# Designing a minibinder for a SnoaL-like protein

The target is a bacterial SnoaL-like domain-containing protein. Its binding site spans a helix, parts of its sheet and nearby loops, including the C-terminal tail.

Target sequence: MSESIILQLLLDERAIYRQLCRFAEAMDRREWHRLDDVLLEDAEADYGIGRRFGRAAIVTEMRSFLDGCGPTQHLLANVVIDVDGDAATSSAYVADMHVGLGDRAHLTFRTLGDYRDRWVRTPAGWRIAERIKHNRAHVGDMAVLGPGPQ

Starting binder, 89 residues: KEEYEIEAEGLKIKFTYLDYKEPDGDKFTRFWVKATDEDGNEYPYAIVIDENFELVGALGVTDDPENKKKFKIVLKEMIKFGKEKKAAQ

This is the structural model for those sequences.
């Protein structure tokens, strides 16, 4: 494998890693429009309850819970990225702390899980084509979800 | 908030719900659910369905097959409740 190919693989891994960070930040800031730069419009996902088809449906699912929480933080670790030309896969553990808002601020909810992502290179950069979330367990209280911030 | 209780397939399903509307006009029903099986095991879920009674999202579903099995029972009952509620208006 030539040195220029190896350098390109490292640059691609770096770009994908930054996209993973952007996704997490967009979720935690409720800046849903930023996912237009991370997910393909026709991306698919399965968070353990069946497949969702299209970026809009994926965002709707995430909003159905995150918009009803107080502070959240999605931290990623154990990140593995494998690039093969214009395609890539990644896996990452996620620590997804959710805290309630207002009168629910004493409540928390989190999962033990990981993301398995499939990526494609586009003219505008790397985009997620498919996200699978595995949930091994959860801890906390579903009452963390409320009507949302007023 | 009114709490409901139903039984299905060996589960006692206690739940509350909230009908809500997103700023873009889309309407949803969110359920907070606690299902208890005959052995006393508890399975909490949060479930969101849309106005067409299609599943939008859920919390509390894990890779454990028993957890997924109970979720499917609960989801069926929440959809049924949503349809019956609309039909009774």
């Amino acid at each position: 494998m030539s040195e220029s190919i190896i350098l390109q693989l490292l640059l691609d891994e770096r770009a994908i890693y930054r996209q993973l960070c952007r996704f997490a930040e967009a979720m935690d800031r409720r800046e849903w429009h930023r996912l237009d730069d991370v997910l393909l419009e026709d991306a698919e996902a399965d968070y353990g309850i069946g497949r969702r088809f299209g970026r809009a449906a994926i965002v709707t699912e995430m909003r159905s819970f995150l918009d009803g929480c107080g502070p959240t933080q999605h931290l990623l670790a154990n990140v593995v990225i494998d690039v093969d030309g214009d395609a890539a896969t990644s896996s990452a553990y996620v620590a997804d702390m959710h805290v309630g808002l207002g009168d629910r601020a004493h409540l928390t909810f989190r999962t033990l899980g990981d993301y398995r992502d499939r990526w494609v290179r586009t003219p505008a950069g790397w985009r997620i084509a498919e996200r699978i979330k595995h949930n091994r367990a959860h801890v906390g209280d579903m009452a963390v979800l409320g009507p949302g911030p007023q | 908030k009114e709490e409901y209780e139903i039984e299905a397939e060996g589960l006692k399903i206690k739940f509350t719900y909230l009908d809500y509307k997103e700023p873009d006009g889309d309407k949803f029903t969110r359920f907070w659910v606690k299902a208890t099986d005959e052995d006393g095991n508890e399975y909490p879920y949060a479930i969101v369905i849309d106005e067409n009674f299609e599943l939008v999202g859920a919390l509390g579903v894990t890779d454990d097959p028993e957890n997924k099995k109970k979720f499917k029972i609960v989801l069926k009952e929440m959809i049924k409740f949503g349809k019956e509620k609309k039909a009774a208006q």

All structures and outcomes here are model predictions, and experiments might show different effects on binding. Substitutions are always in the binder, and each variant is built on and compared with the running best.

## Variant 1: L18V/A58L/L59Y

Q: Binder L18 rests on target P147, A58 on target I49, and L59 on target F65, F109, M142 and L145. What does L18V/A58L/L59Y do?

A: It is predicted to be damaging. V18 hardly reaches the proline, while L58 and Y59 keep the old partners and Y59 adds a hydrogen bond to target H98. Binder L55 loses its hold on target I49 and R52. The larger side chains may crowd the interface, but no single substitution can be blamed.

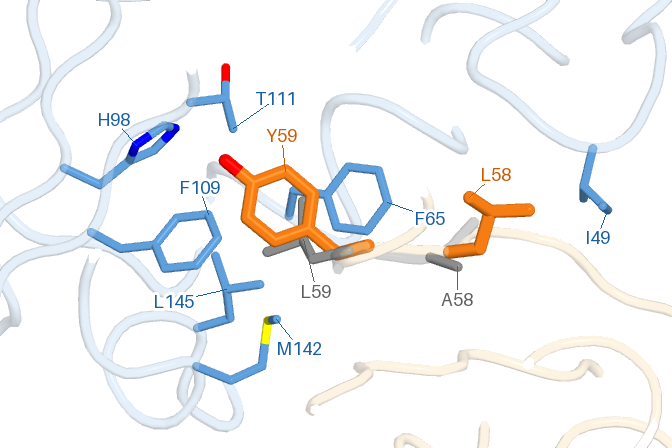
L59Y and A58L near target I49, F65, F109 and M142, with old side chains gray, new ones orange and target residues blue. Only one of the repeated predictions is pictured each time, with dashes for its possible hydrogen bonds; the text counts only contacts that most of the models share.

## Variant 2: E22Q/V48Q/L55W

Q: Binder E22 forms a salt bridge with target R63 but lies near the like-charged D67. V48 contacts target S64 and F65, and L55 touches target I49 and R52. How does E22Q/V48Q/L55W fare?

A: The prediction is severely damaging, and the pose shifts. Q22 moves to target A57 and T60, Q48 turns to target I49, and W55 finds no stable partner. Losing the compact nonpolar groups at 48 and 55 may unseat the binder.

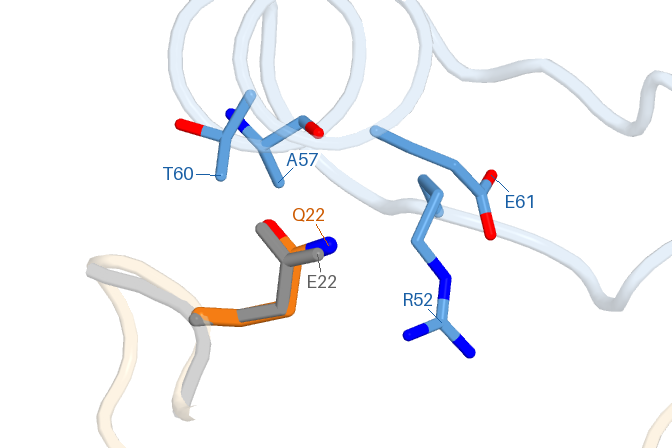
E22Q near target R52, A57 and T60, with the old binder overlaid on the new pose.

## Variant 3: F71M

Q: Binder F71, in the helix, leans on target I49. What happens with F71M?

A: The substitution is predicted to be tolerated, and the running best stays. Methionine touches the same isoleucine, suggesting that a nonpolar side chain suffices without a ring.

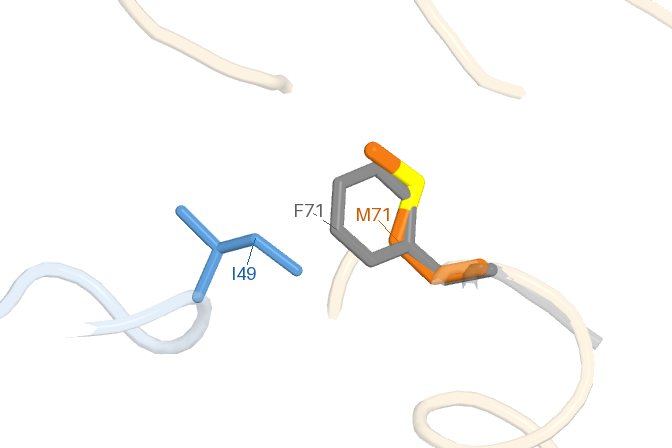
F71M beside target I49.

## Variant 4: D63N

Q: Binder D63, in a loop, touches target H134 and makes a backbone-to-backbone hydrogen bond with target N135. What is the effect of D63N?

A: It is predicted to be neutral and is not kept. The histidine contact goes but the backbone bond remains, so the negative charge seems dispensable.

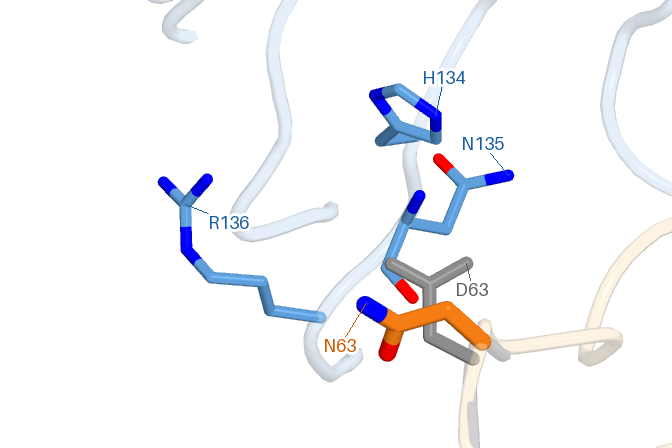
D63N with target H134, N135 and R136.

## Variant 5: G60N

Q: The backbone of binder G60 hydrogen-bonds to target H138. What comes of G60N?

A: This is predicted to be damaging. Asparagine keeps that bond, adds a side-chain bond to the histidine and touches target F109 and M142. However, binder W32 loses its bond to target M142 and its packing on L145, and binder L59 leaves M142. The added side chain probably displaces more useful contacts.

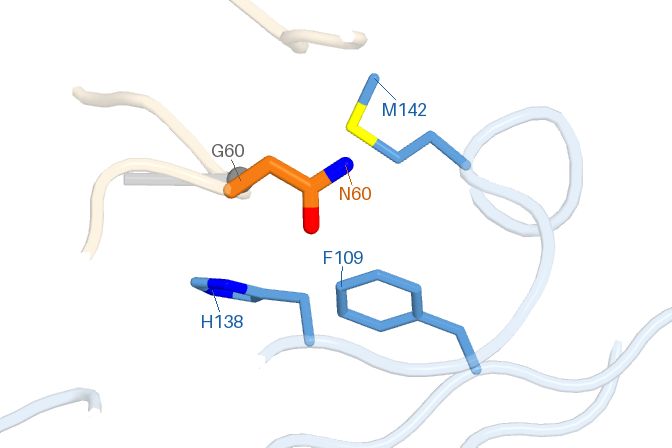
G60N among target F109, H138 and M142.

## Variant 6: L18E/A46L/G57A

Q: Binder L18 lies on target P147. A46 grazes target F65, M142 and L145, and G57 only brushes target I49, R52, E61, S64 and F65. How does L18E/A46L/G57A compare?

A: The combination is predicted to be damaging. E18 stays on the proline, L46 meets target M142 and L145, and A57 presses on target E61 and F65, while binder W32 loses its packing on L145. Crowding or a charge against the nonpolar proline could be responsible.

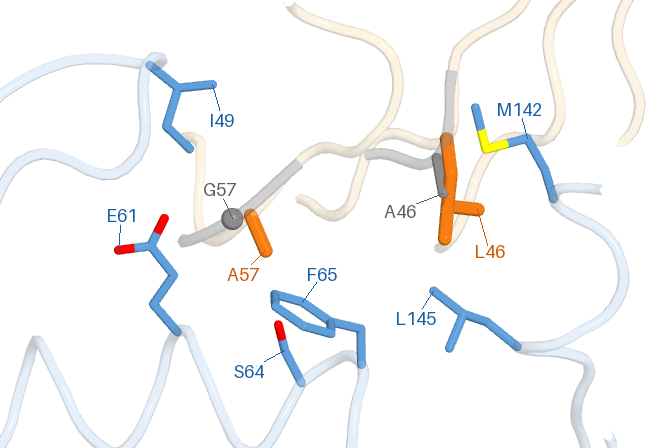
G57A and A46L facing target E61, F65, M142 and L145.

## Variant 7: R30M/T36I/P44D

Q: Binder R30 hydrogen-bonds to the backbone of target S64 and G146, T36 has no lasting target contact, and P44 skims target H138 and M142. What does R30M/T36I/P44D bring?

A: It is predicted to be advantageous and becomes the running best. M30 packs against target F65, L145 and G146, D44 touches target M142, and I36 stays off the interface. Binder Y20 also gains contact with the target's tail. Methionine plausibly suits this greasy patch better than a charged arginine, though the three substitutions share the credit.

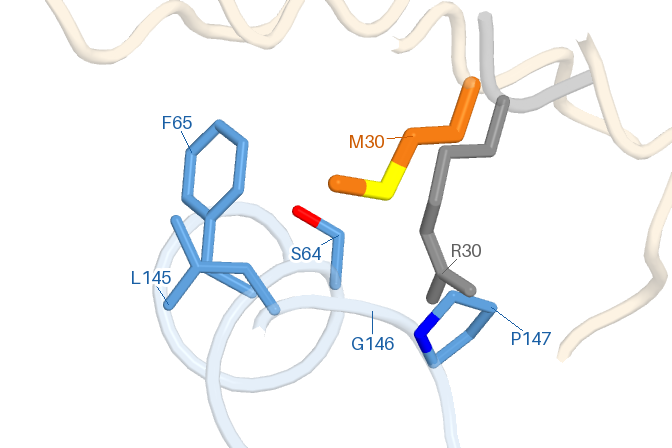
R30M near target S64, F65, L145 and G146.

## Variant 8: L59V

Q: In the running best, binder L59 packs only against target F65. What follows from L59V?

A: The model predicts an advantageous change, which is carried forward. Although smaller, valine contacts target F65, F109, M142 and L145, and binder W32 gains target G148 and P149. A compact side chain may let the surfaces settle together, consistent with the poorer result of the variant containing tyrosine here.

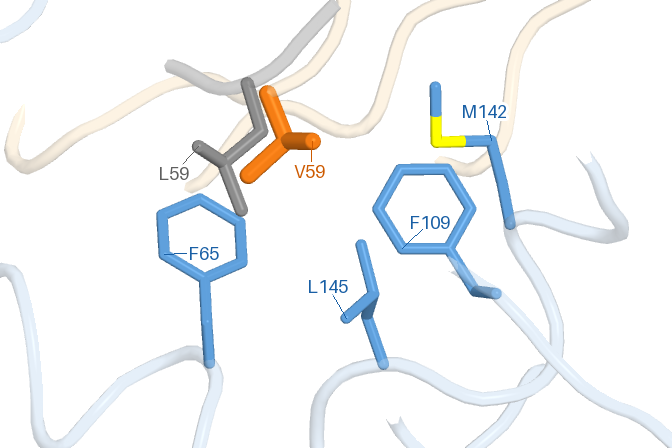
L59V amid target F65, F109, M142 and L145.

## Variant 9: D44A

Q: Binder D44 touches target M142. How is D44A received?

A: It is predicted to be tolerated, and aspartate stays. Alanine touches the same methionine, while contacts with the target's tail shift from binder W32 toward Y20 and K21. The acid itself apparently contributes little.

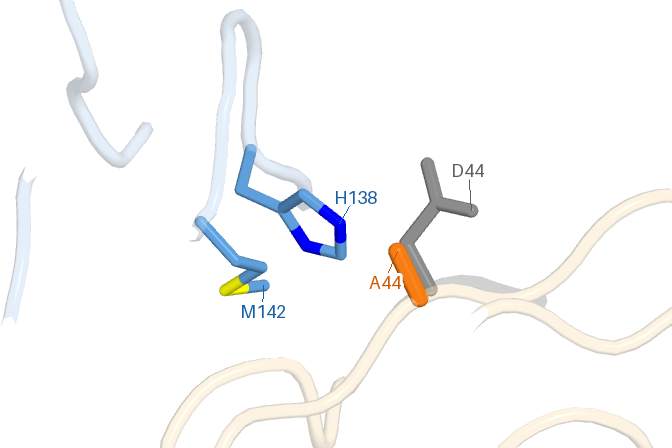
D44A beside target H138 and M142.

## Variant 10: E22L

Q: Binder E22 now sits near target D67 without its earlier salt bridge. What does E22L do?

A: Leucine is predicted to be advantageous, giving a new running best. It packs on target R63, and binder M30 gains target P147. Relief of charge repulsion and nonpolar contact along the arginine probably both help. Variant 2 also removed this charge, but its other substitutions may have masked any benefit.

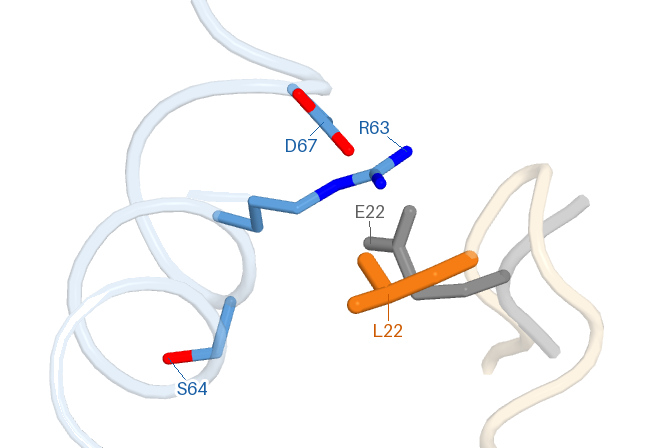
E22L near target R63, S64 and D67.

## Variant 11: V48K

Q: Binder V48 sits against target S64 and F65. What is the result of V48K?

A: The substitution is predicted to be damaging. Lysine hydrogen-bonds to the serine but gives up the phenylalanine. Binder Y20 loses its bond to target S64, and binder L22 and D24 lose their packing and salt bridge, respectively, with target R63. A charged group seems poorly suited to a spot beside an aromatic ring.

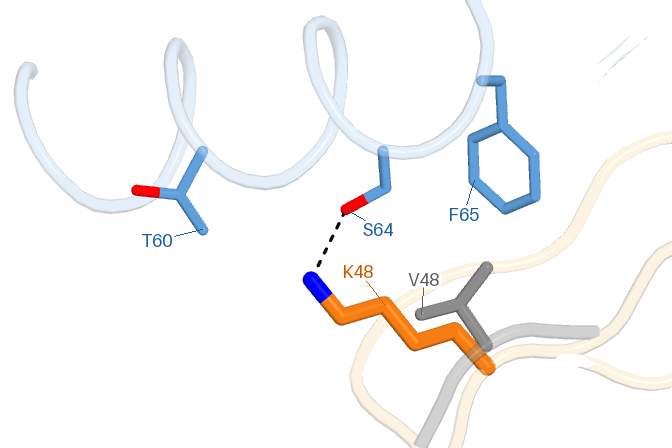
V48K facing target T60, S64 and F65.

## Variant 12: G57E

Q: Binder G57 lightly touches target I49, E61 and F65. What happens with G57E?

A: A strongly damaging effect is predicted, with a shifted pose. Glutamate makes no consistent contact, and the salt bridge from binder D24 to target R63 disappears. There is probably little room here, as the variant containing G57A also hints, and target E61 may repel the new charge.

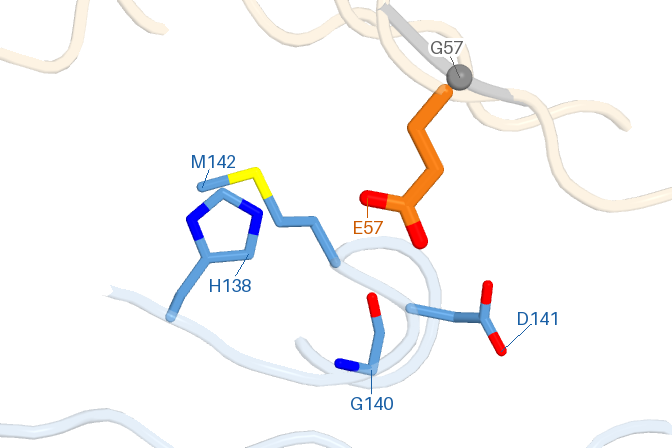
G57E with target H138, D141 and M142, the old binder overlaid on the new pose.

## Variant 13: Y20I/V56H/A58V

Q: Binder Y20 bonds to the backbone of target S64 and rests on P147. V56 brushes target R52, T60, E61 and S64, and A58 contacts target I49. Where does Y20I/V56H/A58V lead?

A: It is predicted to be highly damaging. I20 keeps the proline but has no hydroxyl for the bond, and V58 leaves target I49. H56 gains hydrogen bonds to target R52 and E61, yet binder L22 and D24 lose target R63. The losses appear to outweigh the gains, though their source is not isolated.

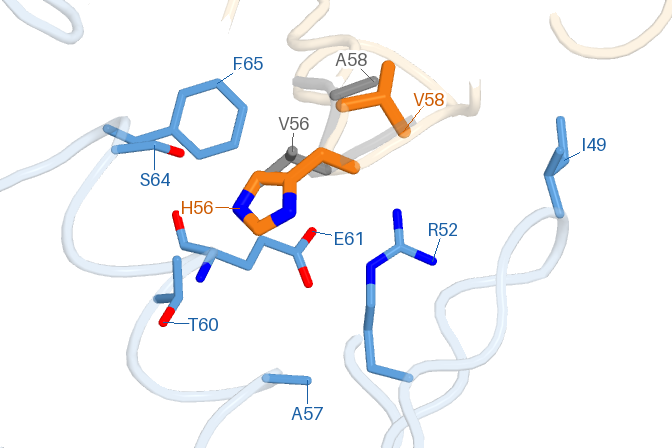
V56H and A58V near target I49, R52, T60 and E61.

## Variant 14: L55I

Q: Binder L55 packs against target I49. How does L55I fare?

A: Isoleucine is predicted to be tolerated but is not adopted. It keeps the contact, as might be expected of a similarly sized aliphatic group.

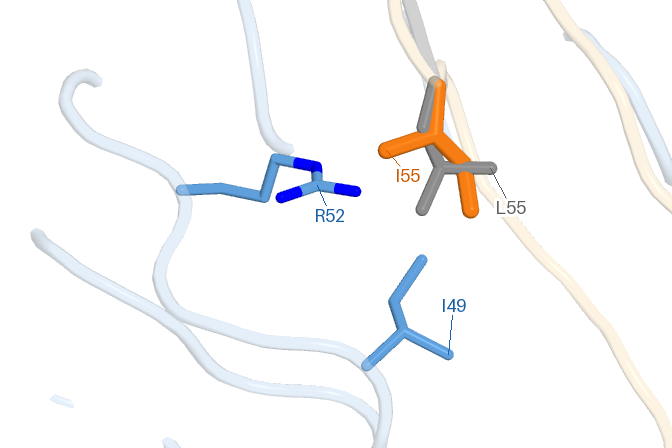
L55I beside target I49 and R52.

## Variant 15: L18W/A46L/L55H

Q: Binder L18 touches target P147 and Q150, A46 touches target M142, and L55 touches target I49. What comes of L18W/A46L/L55H?

A: The set is predicted to be very damaging, and the binder adopts a different pose. W18 lies on target G146 and P147 and L46 on target M142, while H55 has no stable partner. As in variant 2, a ring at 55 accompanies loss of its I49 contact, but added bulk elsewhere may also matter.

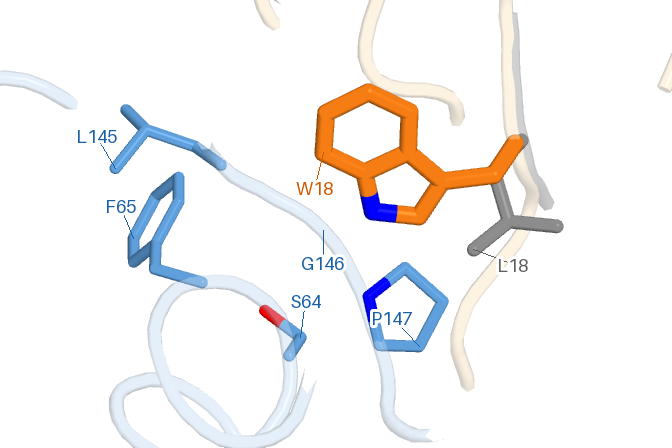
L18W near target G146 and P147, with the old binder overlaid on the new pose.

## Variant 16: Y45K/V48M/D63S

Q: Binder Y45 barely reaches target M142, V48 contacts target S64 and F65, and D63 pairs its backbone with target N135. What does Y45K/V48M/D63S do?

A: It is predicted to be severely damaging. The model cannot place the binder reliably, so contacts cannot explain the result.

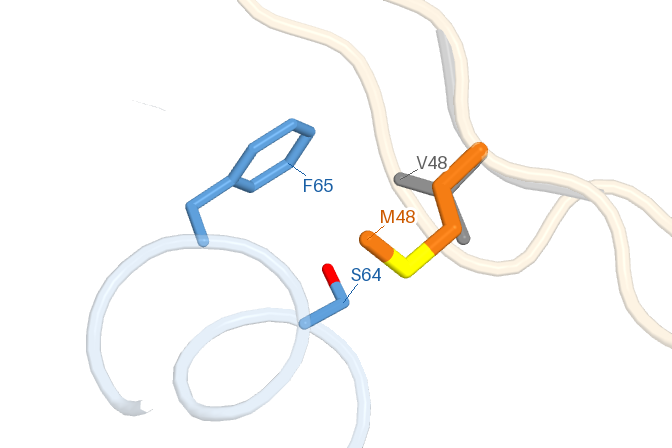
V48M with target S64 and F65.

## The overall best design

Variant 10 is the overall best, carrying E22L/R30M/T36I/P44D/L59V. It is predicted to be far better than the start, with a confidently modelled interface.

Final sequence: KEEYEIEAEGLKIKFTYLDYKLPDGDKFTMFWVKAIDEDGNEYDYAIVIDENFELVGAVGVTDDPENKKKFKIVLKEMIKFGKEKKAAQ

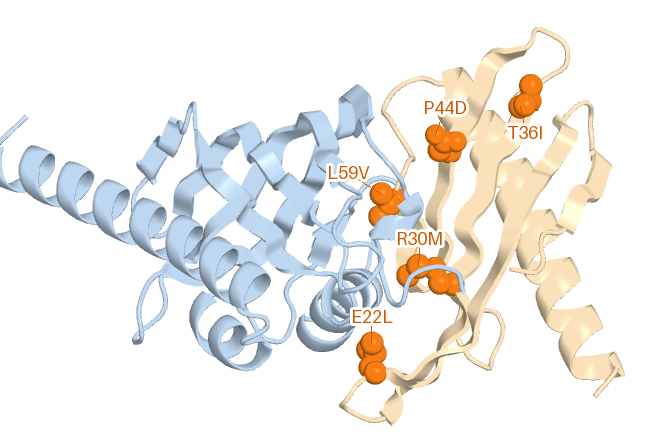
The final complex, with the target pale blue, the binder pale orange and side chains that differ from the start as orange spheres.

## What this target wants

The predictions favor nonpolar coverage of target F65, F109, M142 and L145, supplied by compact valines at binder 48 and 59 and probably helped by M30. Binder L18, Y20 and W32 hold the target's tail, with Y20 and W32 also bonding to the target backbone. At target R63, the preferred design uses an uncharged L22 and a salt bridge from D24.

Around target I49, the predictions accept leucine or isoleucine at binder 55 and phenylalanine or methionine at 71, with a small A58 alongside. Neither 44 nor 63 appears to need its charge.

They favor keeping glycine at binder 57 and 60, and avoiding lysine at 48 and an acid at 22. Rings at 55 and larger residues at 46, 58 and 59 are also suspect, though tested only in combinations. New hydrogen bonds do not appear to repay disrupting the existing packing.